The starting design is a 64-residue helical minibinder set against a PucR C-terminal helix-turn-helix domain-containing protein from Micrococcaceae.

Target sequence: MPESSIEDVADLLFQDLQYLKATSVQRCLDEVPGYRGVAETDISSSVEQNLRMAIHAVKSGMVPASSDLAPEARVAQVRFHQGLRIEDVLRGYRLSMAVIQDRFLDIAHDVGLGDREILAAHRVLWGVSDSYTAALVHSYRESSVQQAVRDHELRQEYLRAVLSGSLAGSELGTRSADFGIDPQRAFHAVHARARQGVSPDELLRTLAAQMPTGDGVLTVRAGDVLGFAAGVPELPGNNATVALGPALPLAELPRSKAGADRVFDAAWKRMSGGVFSLEDLTWRTAARDPDVTAVLRRRYLAPFAADAEFGRIVLESVRSYLAHDRRISAAAKAMSVHENTLRYRLQKFEQATGARLDATNTIVELSWAFEACQDGTPEPL

Starting binder sequence: SKEKYERNFRYIREIYALGHQMQYEGHTANEKVEEYKRRVADDPDAAEPLRMLEELFADLIAAS

This is the structural model for those sequences.
């Protein structure tokens, strides 16, 4: 009588393939709830692939490398998109391996396969399982990363379209629904930048943590955090500048964005950390017209060009005077000078410019000039 | 001998169950091998199966 071989046992396993498949599919459906939403024919296909892979390895005695199993492991991509967790995918595979191991042992016993061959086959089955589960995890992880990249791209496109106003009408409603956003609800446009070594992604996480689904959408673009929010965010410190536009429906969000950009520019120039709106900065967001600024520079700053050191001292004294509500004693104290010294410098300002510091129009124009030209320490907010 | 084969086969089936537990239940090879050794400690017939187990999983035992 010829002795039975491992190849003979593998051939008998192939003859049992339909039984092994049916048993494995039934166990998967019974024991892995995540598979109950998957078509039985889809499960059956995957199980057959698993069984054939194992039987071929036993017959050949060769363990395939994980990379050689990448085509077969692409089923993990399908399971990812069906909503199964990687744990469910691995559990289903483990069940088919348990079924084939039990049947292999029964057949090996029935034909009298030698102990050494049976244990060597176990090493092969163990190796196939190790290789294939590594390939499944890798393939599943690739799909997870691809989905995250795609979700990021869709978010970027949506925000670009909303902030620019290129998304309108029923399309605005349809696209906003994908993000859980009611386009009739009022939102502030957001423009934020991190300070002092805080990363843009870290700032994004801090702001996004305060925004439940439907309360806004934010992203990082060119190092800034941009988007919109229903509420006013809080910062735990002054390590970022966050600018908010007026609260408007999404169809009007480009106007809120324009406001947020103006608030941001003003707050950032002042080196101010915190959360700012039009309410906080008011006229300072409008004091930006370069032609008006040029007129005011010539009127109030240019007269001091010939003596830059003295001119700086005079202008800082005028700035202190305005910052202290035109109270001489407070302004002089802030500059660490006697009141007569401050009065002298204010007089020199009036002589050089021809302006009166008690005139309302002078105060308005100087406040603009100081804000736009940044010739001294900005007035505290 | 047929009697030896049947005895060894019983242990081989247990070794397969052990391998399944090591791969799928999150245990290290050392944990499962030591658990198995305790379970068969008083059985003189387990010596050959145990040598087979250690030989087949030597790389995993050494790595764990």

Every structure and every change in binding described here comes from computation, and none has been observed experimentally.

The binder meets a mostly helical face of the target with its first and third helices. On helix 1, F9, I12 and Y16 cover a nonpolar patch around target L105 and I118, and R13 forms a salt bridge with target D106. On helix 3, M52 and L56 lie against target L119, and E55 pairs with target R116. Each round makes a substitution in the baseline, the best design up to that point, and is compared with it.

Round 1. Binder Y24, on helix 1, rests against target R94, hydrogen-bonds to it through the backbone, and also hydrogen-bonds to target S129. What does Y24F do?

Result: Predicted binding is unchanged, and the baseline stays. F24 keeps both interactions with R94 and adds contact with target Y93, but loses the bond to S129. The tyrosine hydroxyl seems dispensable, or else the new contact offsets its loss.

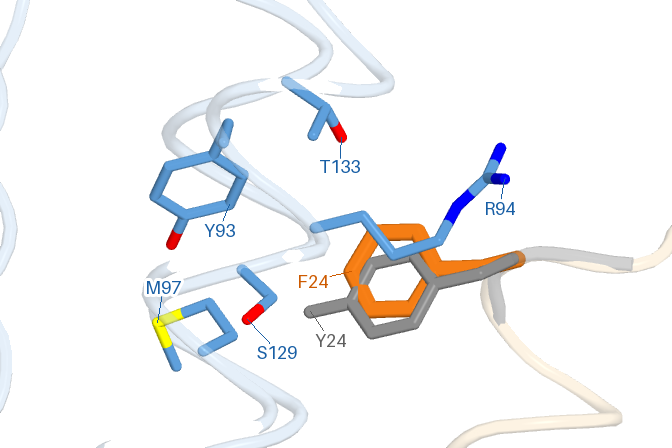
Y24F near target Y93, R94 and S129, with the old side chain in gray, the new one in orange and target residues in blue. Dashes in these pictures mark polar contacts in a single prediction; only those that persist from model to model count as bonds in the text.

Round 2. Binder H20, on helix 1, only grazes target R94, A98 and Q101. How does H20L fare?

Result: The variant ranks about level with the baseline and is not kept. L20 settles against R94 and A98, while binder I12 and I15 lose contact with target L119, and binder F57 with target H122. A local gain may be cancelled by looser packing elsewhere.

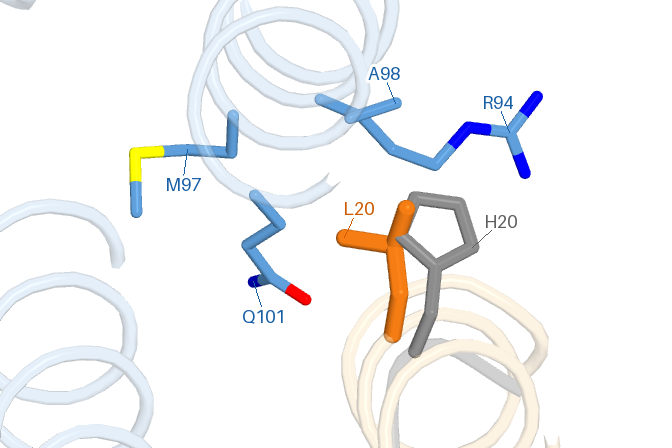
H20L beside target R94, M97, A98 and Q101.

Round 3. Binder E6, early in helix 1, leans on target H109 and hydrogen-bonds to it. What follows from E6N?

Result: Predicted binding is essentially the same, so E6 stays. N6 retains the hydrogen bond, and binder Y5 takes over the packing against H109. Binder N8 loses its bond to target D115, and I12 and I15 again part from target L119. A neutral polar group appears to serve as well as a charge here.

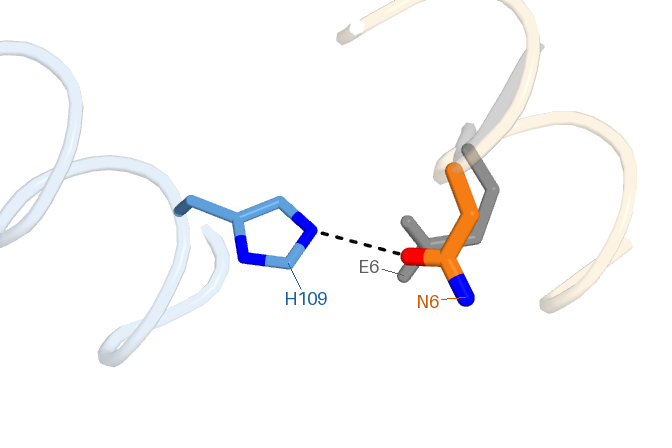
E6N next to target H109.

Round 4. Binder P49, on helix 3, has no persistent contact with the target. What is the effect of P49L?

Result: Predicted binding is much stronger, and P49L enters the baseline. L49 lies against target D115, which binder M52 no longer touches. Farther along the helix, L56 gains contact with target A120 and F57 with target R123. Leucine reaches farther than proline and restores a backbone NH for helical hydrogen bonding, so the gain may reflect a better-seated helix 3 as well as the direct contact.

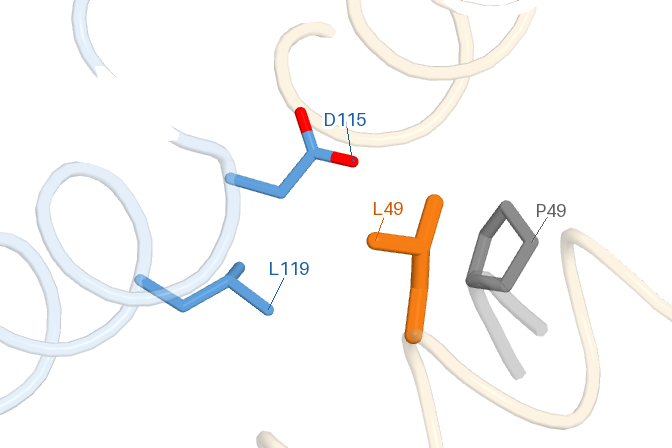
P49L with target D115 and L119.

Round 5. Binder Y16, in the middle of helix 1, contacts target Q101, F104, L105, I118 and H122, and hydrogen-bonds to the backbone of I118 and H122. What happens with Y16A?

Result: The variant is a poorer predicted binder, and Y16 is retained. A16 touches only H122. Binder M22 also loses contact with target W126, and binder F57 with H122. A methyl group presumably leaves the pocket underfilled, and it cannot supply the tyrosine's hydrogen bonding. Because ring and hydroxyl go together, their separate contributions are unknown.

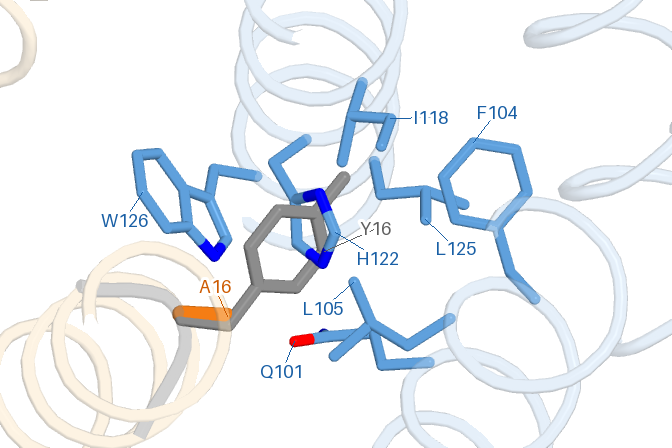
Y16A among target Q101, F104, L105, I118 and H122.

Round 6. In the baseline carrying P49L, binder H20 rests against target R94 and A98. What does H20L do in this setting?

Result: Predicted binding is improved, and H20L is carried forward. L20 contacts A98. Binder N8 gains packing with target D115, Y24 with target R91, and A29 with target W126, while M22 leaves W126. Nonpolar leucine probably suits the methyl group of A98 better than histidine does. The same substitution makes no clear difference in round 2, which suggests that its value depends on how the binder sits once L49 is present.

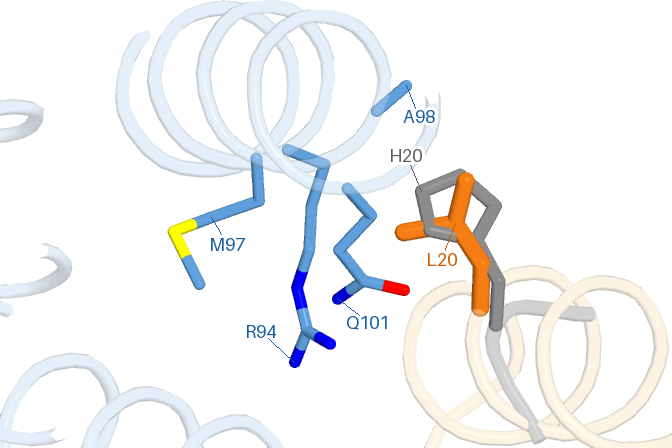
H20L in the P49L background, near target R94, M97, A98 and Q101.

Round 7. Binder I12, on helix 1, nestles against target D115, I118 and L119. How does I12L compare?

Result: There is no clear change in predicted binding, and I12 remains. L12 touches the same residues, although binder L56 loses contact with target A120. The site seems to accept either branching pattern in a nonpolar side chain of this size.

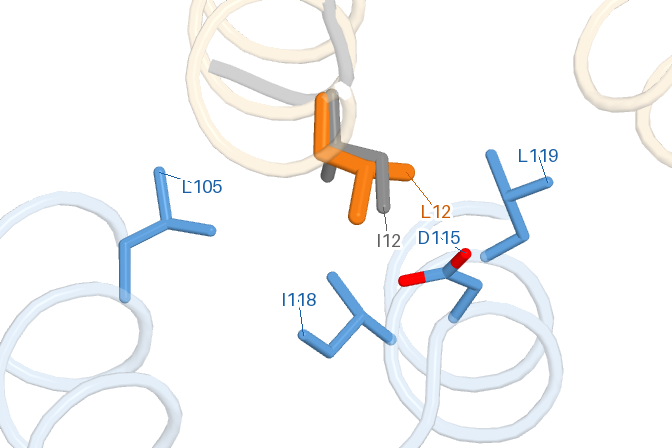
I12L with target L105, D115, I118 and L119.

Round 8. Binder M52, on helix 3, lies against target R116 and L119. What comes of M52Y?

Result: Predicted binding is sharply reduced, and the substitution is dropped. Y52 keeps L119 and hydrogen-bonds to target H122, but loses R116. Binder R13 gains a salt bridge with target D102, and L60 reaches target W126. Meanwhile, binder N8, I15 and A29 lose their packing with target D115, L119 and W126, respectively. The rigid ring likely forces a rearrangement that the new interactions cannot repay.

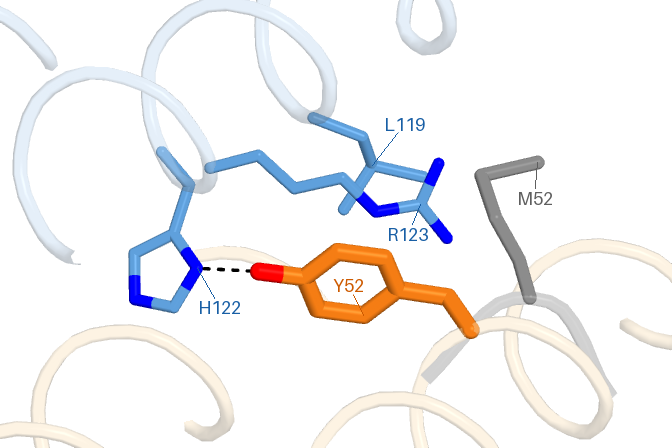
M52Y near target L119, H122 and R123, with the old binder overlaid on the new pose.

Round 9. Binder L20 sits against target A98. What is the outcome of L20A?

Result: This design ranks lower, so L20 stays. A20 has no lasting contact with the target, and the other contacts hold. Alanine is probably too short to bridge the gap to A98.

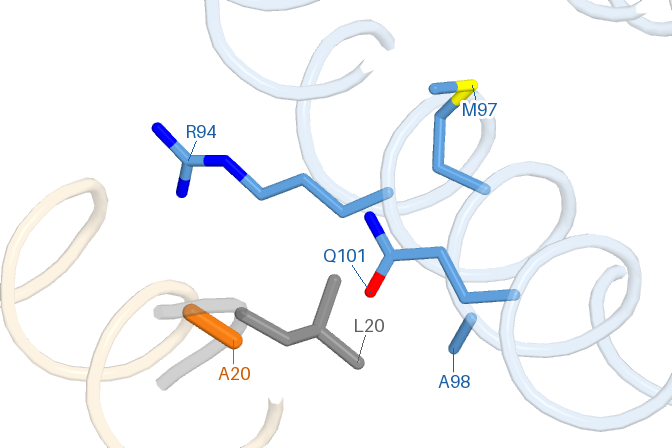
L20A opposite target R94, M97, A98 and Q101.

Round 10. Binder Q21, on helix 1, makes no consistent contact with the target. What does Q21E bring?

Result: Predicted binding holds steady, and the baseline is left as it is. E21 likewise stays clear of the target, so the added negative charge apparently has no partner close enough to matter.

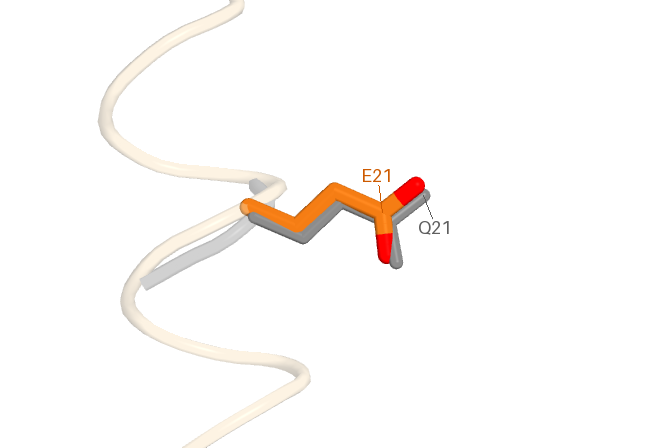
Q21E, with no target residue close enough to be drawn.

Round 11. Binder L20 has target A98 as its partner. How does L20F fare?

Result: Predicted binding is weaker, and leucine is kept. F20 touches target R94 as well as A98, but binder N8 loses its packing with target D115, I15 with L119, and Y24 with R91. The larger ring may nudge helix 1 out of its preferred position. Together with the alanine and histidine results, this points to a site suited to a medium-sized aliphatic side chain.

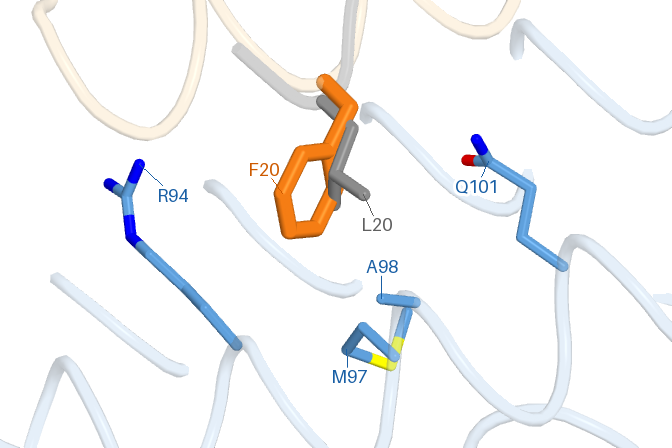
L20F beside target R94, M97, A98 and Q101.

Round 12. Binder M52 contacts target R116 and L119. What happens with M52W?

Result: The variant is a far poorer predicted binder, and M52 stays. W52 keeps both partners, while binder L20, L56 and L60 gain packing with target Q101, R123 and W126, respectively. However, helix 2 gives up contacts: binder A29 and K32 leave W126, and K32 loses its hydrogen bond to target H122. As with tyrosine, a bulky ring seems to disturb a fit that slender, flexible methionine allows.

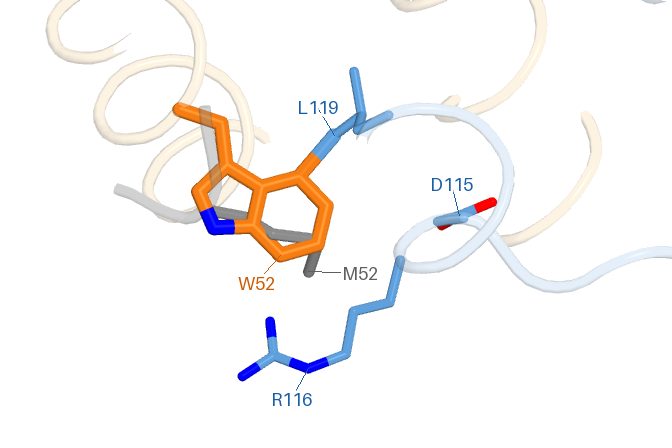
M52W with target D115, R116 and L119.

Round 13. Binder V33, on helix 2, has no stable contact with the target. What is the effect of V33I?

Result: The two designs rank about equally, and V33 is retained. I33 does not engage the target either. Binder K32 gains packing with target H122, while L56 loses a backbone hydrogen bond to target R123. The extra carbon appears to cause only small, offsetting adjustments.

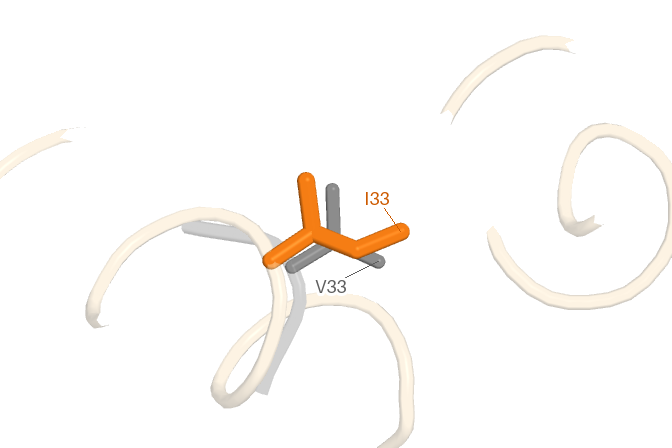
V33I, with no target residue near enough to appear.

The best design overall carries H20L+P49L. Its predicted binding is much stronger than that of the starting design, and its interface is modelled with confidence.

Final binder sequence: SKEKYERNFRYIREIYALGLQMQYEGHTANEKVEEYKRRVADDPDAAELLRMLEELFADLIAAS

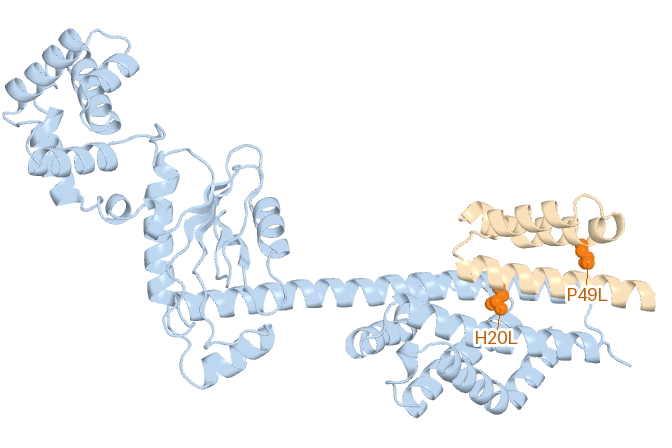
The whole final complex, with the target in pale blue, the binder in pale orange and the substituted side chains L20 and L49 as orange spheres.

For this target, the predictions favor a nonpolar center with closely matched side-chain sizes. On binder helix 1, that means tyrosine at 16 in the pocket between target L105 and H122, isoleucine or leucine at 12 against I118 and L119, and an aromatic ring at 24 beside R94. On helix 3, they favor leucine over proline at 49, next to target D115, and methionine at 52, against R116 and L119. With L49 in place, leucine is also preferred at 20, facing target A98.

The modelled interface further relies on binder F9, L56 and F57 for packing, and on salt bridges from binder R13, E55 and D59 to target D106, R116 and R123, respectively, though none of these positions is tested. Positions 6, 21 and 33 tolerate the conservative changes tried. The predictions argue against alanine at 16 or 20, phenylalanine at 20 and, above all, large aromatic rings at 52.